# Varying an antibody Fv against a Maribacter DUF4174 protein

The surface covered by this antibody Fv spanned a tryptophan-bearing loop, a glycine-rich turn with its adjoining strand, and a methionine- and proline-rich stretch at the start of a helix. It belonged to a DUF4174 domain-containing protein from Maribacter.

Target: MRLSKIISTIILLTIAPMLYGQNITDYQWKNRLVFLVDDTIETPAMRSQLKSFLKQADALEDREILIIQLTPKEVVVYKRAKSKLSPDATYHHLSISKGFKGVLLVGKDGGVKLNRTFDVQPEVIFSLIDGMPMRKSELKKTKGNK

Starting Fv: VH: EVQLVESGGGLVQPGGSLRLSCAASGFTFSDSQFSWVRQAPGKGLEWVSVIQVVGSTKYADSVKGRFTISRHNSKNTLYLQMNSLRAEDTAVYYCARPGEGEIVWGQGTTVTVSS VL: DIVMTQSPSFLSASVGDRVTITCRASQGIFEFVAWYQQKPGKAPKLLIYAGDNLQSGVPSRFSGSGSGTEFTLTISSLQPEDFATYYCQQQYNYEVMTFGQGTKLEIK

A model of the two together, with the target as the first chain:
Amino acid sequence: MRLSKIISTIILLTIAPMLYGQNITDYQWKNRLVFLVDDTIETPAMRSQLKSFLKQADALEDREILIIQLTPKEVVVYKRAKSKLSPDATYHHLSISKGFKGVLLVGKDGGVKLNRTFDVQPEVIFSLIDGMPMRKSELKKTKGNK
Amino acid sequence: EVQLVESGGGLVQPGGSLRLSCAASGFTFSDSQFSWVRQAPGKGLEWVSVIQVVGSTKYADSVKGRFTISRHNSKNTLYLQMNSLRAEDTAVYYCARPGEGEIVWGQGTTVTVSS
Amino acid sequence: DIVMTQSPSFLSASVGDRVTITCRASQGIFEFVAWYQQKPGKAPKLLIYAGDNLQSGVPSRFSGSGSGTEFTLTISSLQPEDFATYYCQQQYNYEVMTFGQGTKLEIK
Repeated sequence: MRLSKIISTIILLTIAPMLYGQNITDYQWKNRLVFLVDDTIETPAMRSQLKSFLKQADALEDREILIIQLTPKEVVVYKRAKSKLSPDATYHHLSISKGFKGVLLVGKDGGVKLNRTFDVQPEVIFSLIDGMPMRKSELKKTKGNK
Repeated sequence: EVQLVESGGGLVQPGGSLRLSCAASGFTFSDSQFSWVRQAPGKGLEWVSVIQVVGSTKYADSVKGRFTISRHNSKNTLYLQMNSLRAEDTAVYYCARPGEGEIVWGQGTTVTVSS
Repeated sequence: DIVMTQSPSFLSASVGDRVTITCRASQGIFEFVAWYQQKPGKAPKLLIYAGDNLQSGVPSRFSGSGSGTEFTLTISSLQPEDFATYYCQQQYNYEVMTFGQGTKLEIK
């Protein structure tokens, strides 16, 4: 009876995440998302693009950006274990065409702000974010003692 | 400076057609989604249509099948083709660019559908 | 679809008053609501986004609160320039710009 309840509880907990899956809306109003999309996470283009962003770690953190590698087989949030995000659900949600290889920026509101093929300079992403009203408001809060 | 300027409004008879334009400047047009929002005289704001960065579109039920949103990225212009116009389509039409916490609005263009 | 319901439809107040406007969502949307001010002949102006975030350049007398399905815009000390129509807008589904019906705030 106690073992059966523990098994049922564990199964329910594991089934519940699998049934609903993690959704990119879980990041809405928390982070900006930069998706790096390719056939696998090991392609030369993926590695090169990821490396260019990682050289700008402070700029990523300042803008609350999470880097997410998206392939048909897996979704990996950089510096974490594999994500609970479903590849198929994420492709569908972001309207990503089959075979697309490139970069998407998803804003804090959950909308796609940029969709371009590799290679995208990180400064393009940062300038786009810095031009948004929310980013300007964030910067004013940081400088609150004027 | 980010600007959205609507044009193409006017007086039209029921069953007629109009094409609204929205000229954009001060940002990369091809990297933006856009919406049309309308406001009938003395009424609230009503969402009409959206076109996303990847070109996919959605419409309010009240205009589906009659209105078509489109964009011309090299001209930095958003369009709303309105066919089979009805009296209830009378409104000020705004083009809108959603940011992350703000909608950037144009000044609006007035469409009047009357005999 | 998410429906936003505002109350009251009309509000009469004096300069210096504290004013409260309420918005209810037809489903849970976390804190994801915006508040807009609109004056006659003008496009709406953003005041508050994502629940309680004050837009740059908006006076601190404006504040937003609430979560789930019930949200409130508060003006702590009403000024002459605050007489306008106010709209809530859901920010949960980014593809659709659903607004409340509006609250017209008039000077007494």

All structures and binding outcomes were computed predictions, not measurements. Residues are numbered sequentially along each chain, not by an antibody scheme. Each variant was made from the best design so far, called the parent.

## 1. Heavy-chain D31P, light-chain F32L and A50P

Heavy-chain D31 formed a salt bridge with target R116 and lay against L114 and L128. Light-chain F32 and A50 both touched target W29. The variant was far less likely to bind, by the model, and was dropped. It had no reliable placement, so contacts could not explain the loss, though two prolines may have distorted the loops.

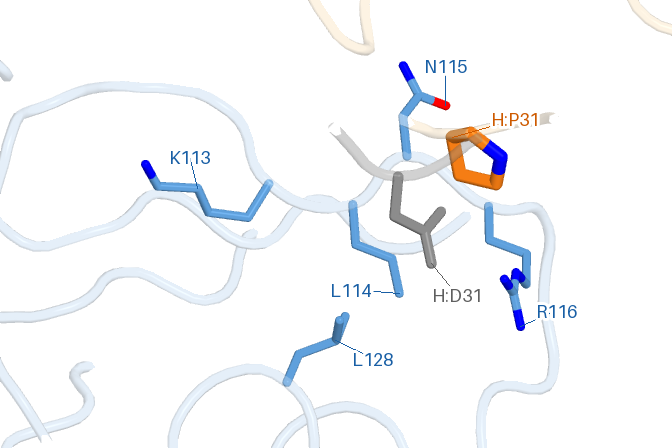
Heavy-chain D31P near target L114, R116 and L128, with the old side chain gray, the new one orange and target residues blue. These views use one predicted model apiece and draw its polar contacts as dashes; the text follows the consensus of the predictions, so the two can differ.

## 2. Light-chain Y92S and Y94I

In CDR-L3, the Y92 backbone hydrogen-bonded to target Q28, while Y94 rested on target G110 and G111. The modelled interaction was essentially unchanged, and the parent stayed. S92 only grazed Q28, and heavy-chain G99 lost its hydrogen bond to target K113. I94 still covered both glycines, suggesting that this contact did not require a ring.

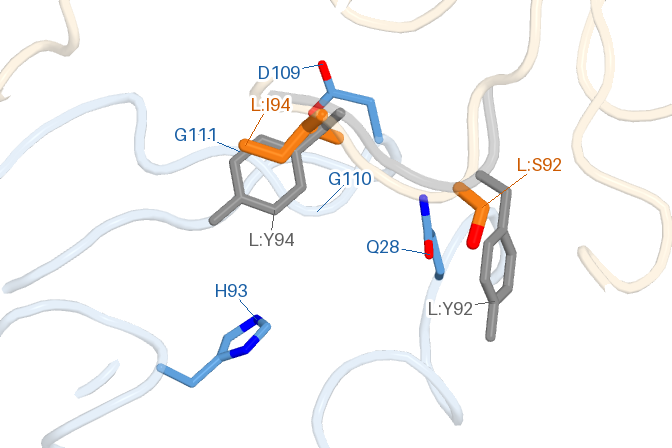
Light-chain Y92S and Y94I with target Q28, G110 and G111.

## 3. Heavy-chain P98S and G101I, light-chain L54D

In CDR-H3, P98 brushed target K113, and G101 brushed target W29 and M134. Light-chain L54 made no steady contact. Predicted binding became far weaker, so the parent was kept. No dependable pose emerged. Proline and glycine can shape a loop while touching little, so replacing them may have reshaped CDR-H3.

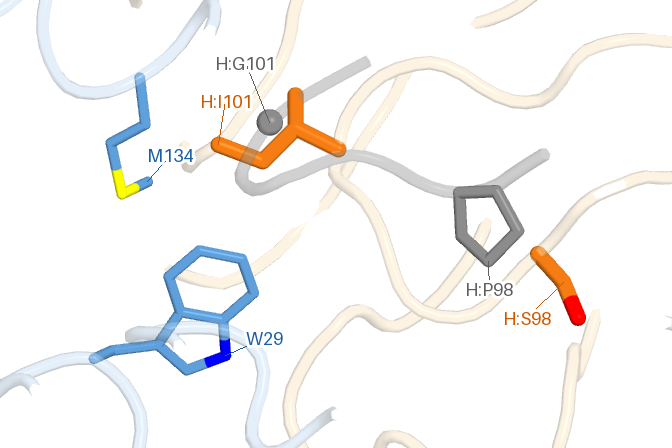
Heavy-chain P98S and G101I with target W29 and M134.

## 4. Heavy-chain D31N, light-chain F32G and Q55E

These substitutions neutralized the heavy-chain partner of target R116, removed the light-chain ring lying on target Q28 and W29, and added a charge at a position without steady contact. The model rated binding far less likely, and the variant was discarded. Its placement was too uncertain to reveal which change mattered.

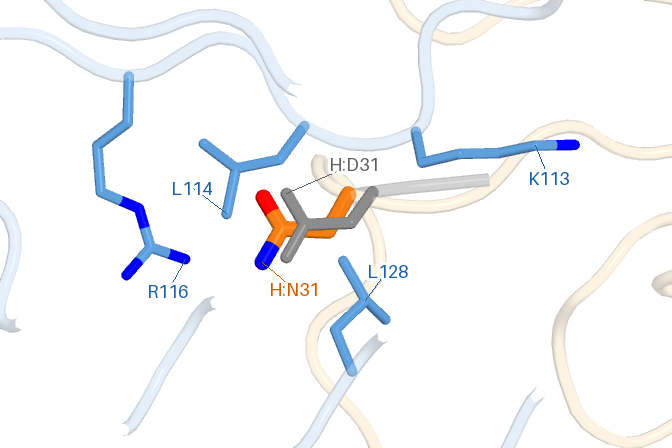
Heavy-chain D31N with target L114, R116 and L128.

## 5. Light-chain Y49L, S56N and Y94F

Framework residue Y49 leaned on target M134, S56 skimmed target S137 and K140, and Y94 covered the target's glycine pair. The modelled interaction weakened greatly, leaving the parent in place. No trustworthy pose was found. A shorter reach toward M134 was one possible cause, but Y49L was not tested alone.

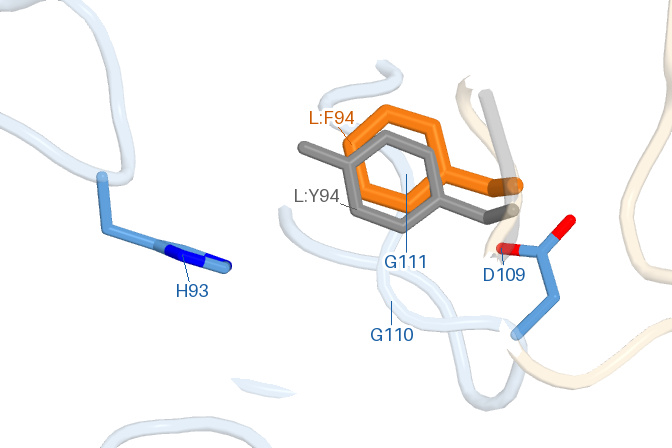
Light-chain Y94F with target D109, G110 and G111.

## 6. Light-chain F32Q and L54H

F32 in CDR-L1 lay against target Q28 and W29, whereas L54 in CDR-L2 had no regular partner. By the model, this pair made binding far less likely, and it was not kept. The complex could not be placed reliably. Losing aromatic packing without gaining contact elsewhere may have hurt, though L54H could also have contributed.

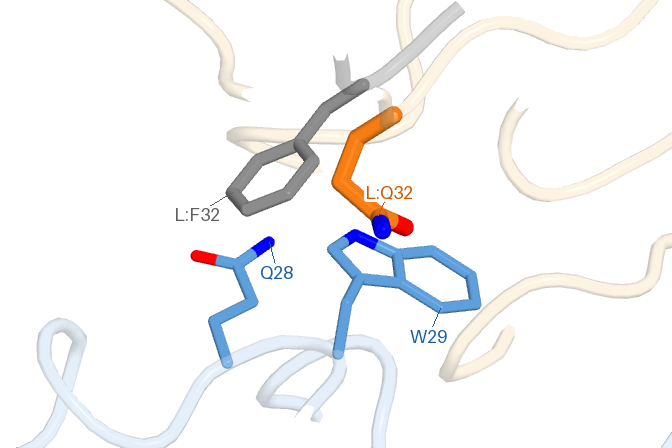
Light-chain F32Q, laid onto the parent's pose, with target Q28 and W29.

## 7. Heavy-chain E100Q, light-chain N53D and Y94L

Heavy-chain E100 formed a salt bridge with target R32, hydrogen-bonded to the K108 backbone, and touched G107, M132 and M134. Light-chain N53 had no steady contact, and Y94 sat on the target's glycines. Predicted binding fell sharply, and the parent remained. There was no reliable pose to inspect, but E100Q was a plausible cause, since glutamine keeps glutamate's size while losing the charge that pairs with arginine.

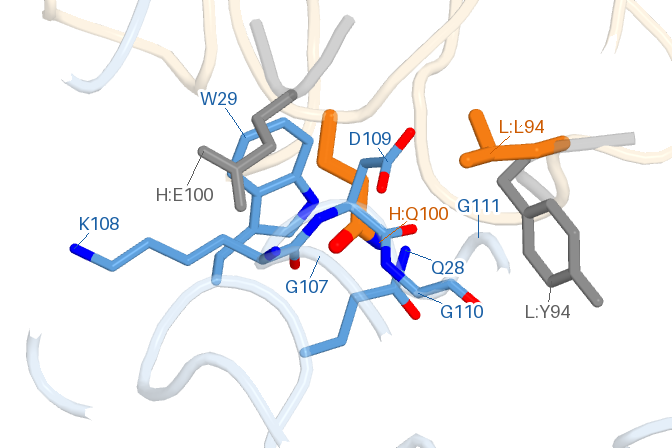
Heavy-chain E100Q and light-chain Y94L, laid onto the parent's pose, with target W29 and G107 through G111.

## 8. Light-chain F30K and D52S

Neither F30 in CDR-L1 nor D52 in CDR-L2 touched the target consistently. The modelled interaction got stronger, and this variant became the parent. K30 formed a salt bridge with target D26 and hydrogen-bonded to both the side chain and backbone of target T25. S52 still had no steady partner. The lysine therefore seemed the likelier contributor, its long, charged side chain suiting a polar edge that phenylalanine had left unused.

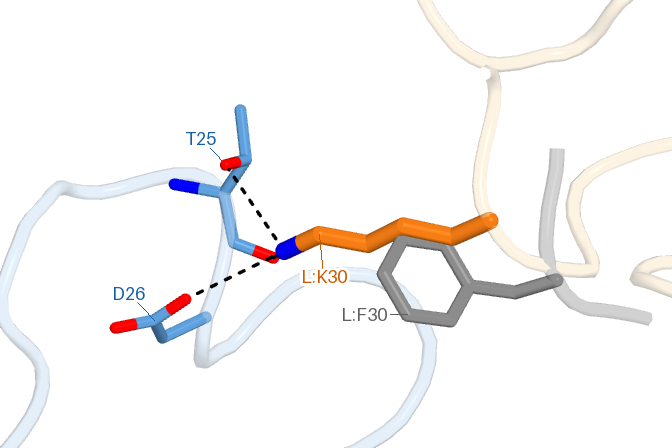
Light-chain F30K with target T25 and D26.

## 9. Heavy-chain D31G and G99Y, light-chain F32G

Heavy-chain D31 paired with target R116, and G99 offered only a backbone hydrogen bond to target K113. Light-chain F32 rested on target Q28 and W29. The model judged the variant more likely to bind, and all three substitutions were carried forward.

Y99 packed against target K113, M132 and P133, while neighbouring heavy-chain E100 gained backbone hydrogen bonds to target D109 and M134. The new glycines touched little or nothing. The tyrosine's broad ring probably outweighed those losses by covering nonpolar surface. In this setting, neither D31 nor F32 was indispensable.

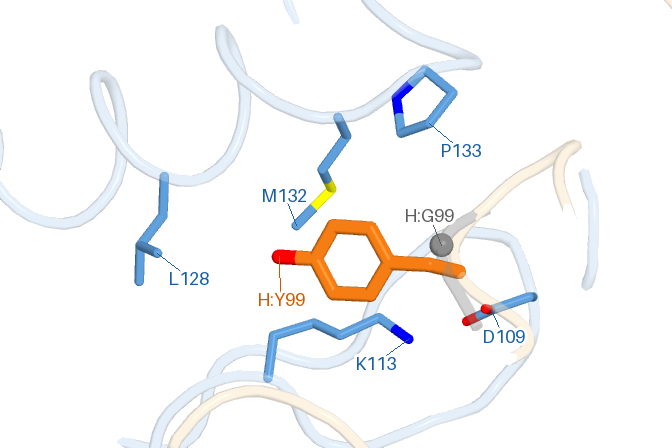
Heavy-chain G99Y with target K113, M132 and P133.

## 10. Heavy-chain P98K, Y99D and E102R

P98 lightly touched target D109 and K113, Y99 covered target K113, M132 and P133, and E102 also met P133. The modelled interaction was far weaker, and the variant was set aside. D99 gained a salt bridge with K113 but no longer packed on M132, and heavy-chain E100 lost its backbone bond to target M134. K98 and R102 found no new partners. The added ion pair apparently could not offset lost packing and an altered loop.

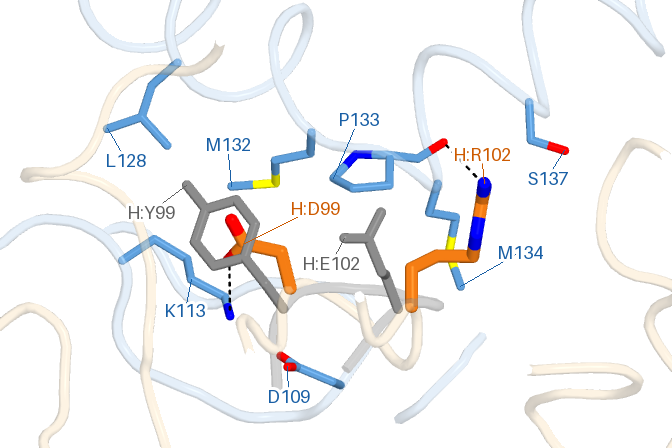
Heavy-chain Y99D and E102R with target K113, M132, P133 and M134.

## 11. Heavy-chain S56N and E102Y

S56 in CDR-H2 grazed target S95, and E102 lay against target P133. Binding became less likely, by the model, so the parent stood. N56 gained a hydrogen bond to S95, and Y102 kept the proline contact. These contacts did not explain the decline.

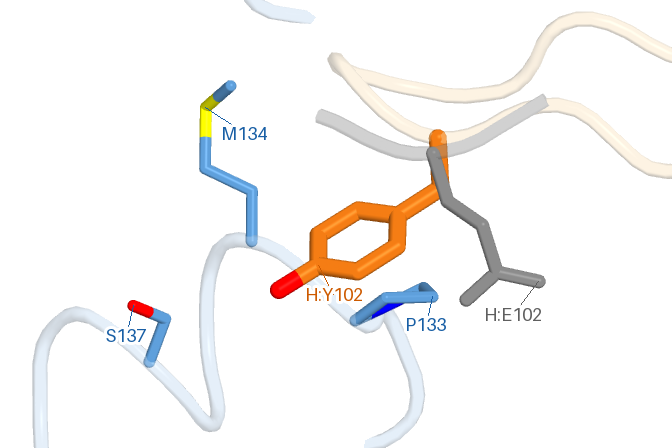
Heavy-chain E102Y with target P133, M134 and S137.

## 12. Light-chain Y92L and E95S

In this parent, Y92 touched and hydrogen-bonded to target T25, while E95 had no steady contact. The pair strengthened the modelled interaction and gave the next parent. L92 kept the packing without the hydrogen bond, and light-chain S95 gained no partner, so the contacts offered no clear cause. Leucine may have fitted better, or removing a negative charge may have helped.

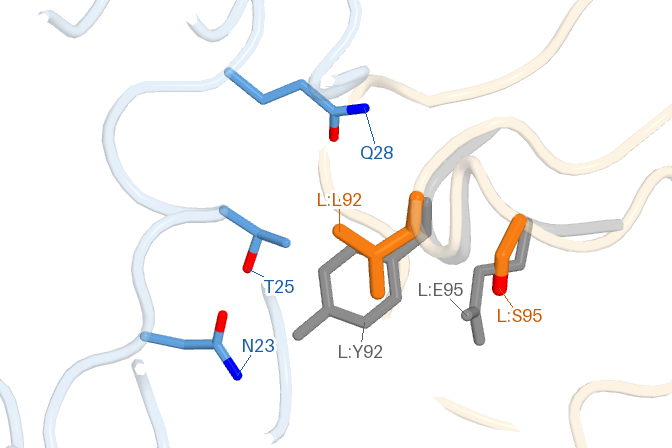
Light-chain Y92L and E95S with target N23, T25 and Q28.

## 13. Heavy-chain G101E, light-chain A50I

Heavy-chain G101 made glancing contact with target W29, P133 and M134, and light-chain A50 sat against W29. Predicted binding weakened, and neither substitution was kept. E101 reached P133 and I50 stayed on W29. Heavy-chain E100 gained a hydrogen bond to the M134 backbone but lost its contacts with target R32 and G107, including the salt bridge. The extra bulk or adjacent charge may have redirected it.

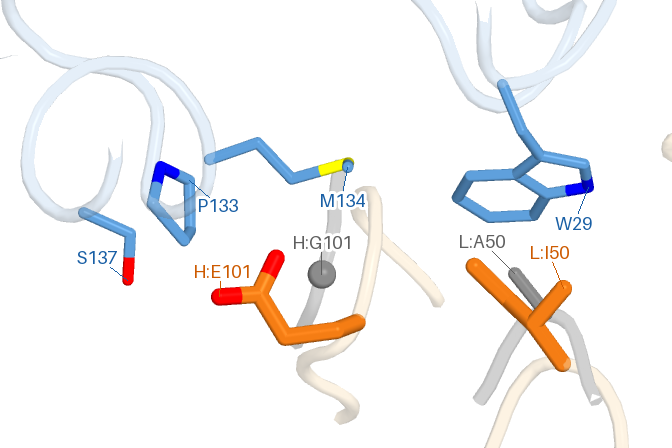
Heavy-chain G101E and light-chain A50I with target W29, P133 and M134.

## 14. Heavy-chain G31D and Y99S, light-chain Y49L

Heavy-chain G31 skimmed target V112 and K113, and Y99 covered target K113, M132 and P133. Light-chain Y49 spanned target W29 and M134. The variant was far less likely to bind, by the model, and was dropped. D31 restored the salt bridge with target R116, but S99 made only faint contact and L49 missed M134. Heavy-chain E100 also lost packing on target R32 and its backbone bond to M134. Removing both rings probably cost more than the salt bridge returned.

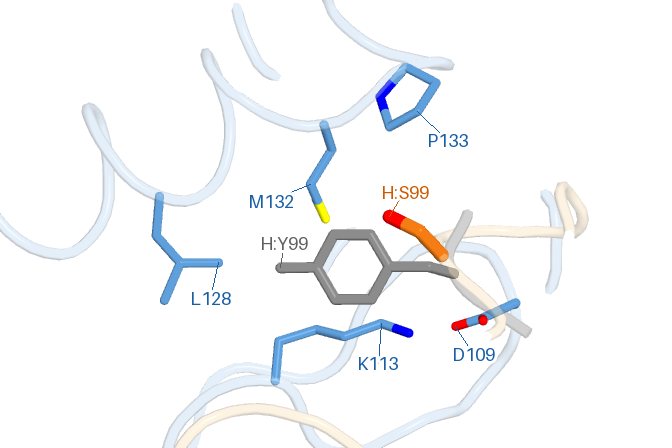
Heavy-chain Y99S with target K113, M132 and P133.

## 15. Heavy-chain E100S, light-chain Y49W

Heavy-chain E100 linked target R32, G107 through D109, M132 and M134, while light-chain Y49 lay on target W29 and M134. The modelled interaction became far weaker, and the parent was retained. The pose shifted: W49 kept both partners, but S100 touched only W29, and heavy-chain V53, V54 and Y99 each lost a contact. Serine probably lacked the reach and charge to anchor the loop, although the larger tryptophan could also have moved the Fv.

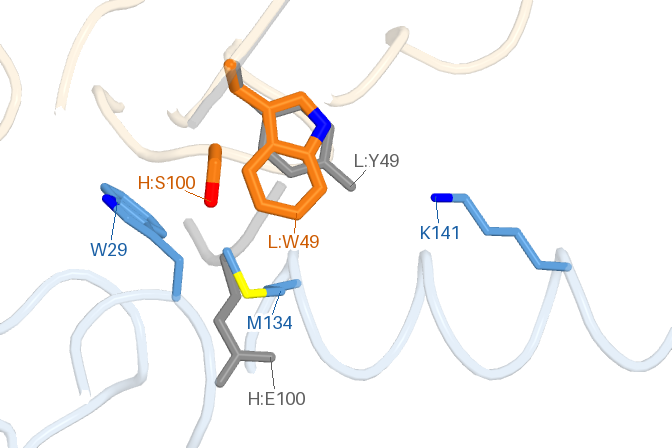
Heavy-chain E100S and light-chain Y49W, with the parent laid onto the new pose, near target W29, M134 and K141.

## The final design and the target's preferences

Variant 12 was the best overall, with far stronger predicted binding than the start and a confidently modelled interface. It carried heavy-chain D31G and G99Y, plus light-chain F30K, F32G, D52S, Y92L and E95S.

Final Fv: VH: EVQLVESGGGLVQPGGSLRLSCAASGFTFSGSQFSWVRQAPGKGLEWVSVIQVVGSTKYADSVKGRFTISRHNSKNTLYLQMNSLRAEDTAVYYCARPYEGEIVWGQGTTVTVSS VL: DIVMTQSPSFLSASVGDRVTITCRASQGIKEGVAWYQQKPGKAPKLLIYAGSNLQSGVPSRFSGSGSGTEFTLTISSLQPEDFATYYCQQQLNYSVMTFGQGTKLEIK

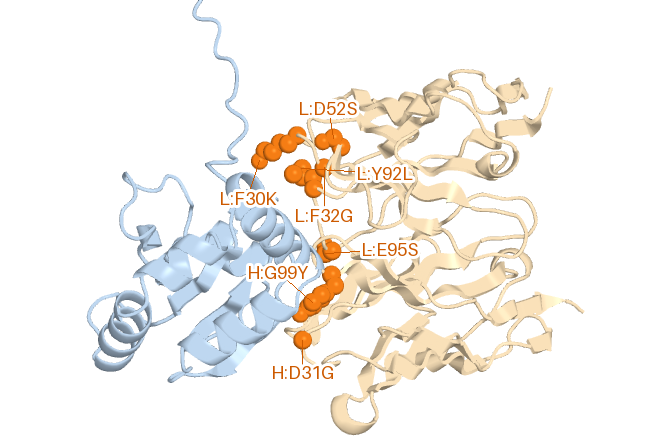
The final complex, with the target pale blue, the Fv pale orange and side chains that differ from the start as orange spheres.

The predictions favored an interface centered on CDR-H3, with glutamate at heavy-chain 100 reaching target R32 and the K108 backbone, and an aromatic ring at 99 covering target K113, M132 and P133. Heavy-chain V53 and V54, never varied, added nonpolar contact along the target's strand.

On the light chain, they favored lysine at 30 beside target T25 and D26, tyrosine at 49 across target W29 and M134, a small residue at 50, and leucine at 92. Unvaried Q91 held target Q28 and W29, and position 94 accepted tyrosine or isoleucine over the glycines.

The model disfavored variants that removed the charge of heavy-chain E100, shrank Y99, or replaced P98, G101, E102 or light-chain Y49. Because substitutions always came in groups, these preferences remained inferences. New salt bridges or hydrogen bonds did not rescue predicted binding when the contacts around heavy-chain Y99 and E100 were eroded.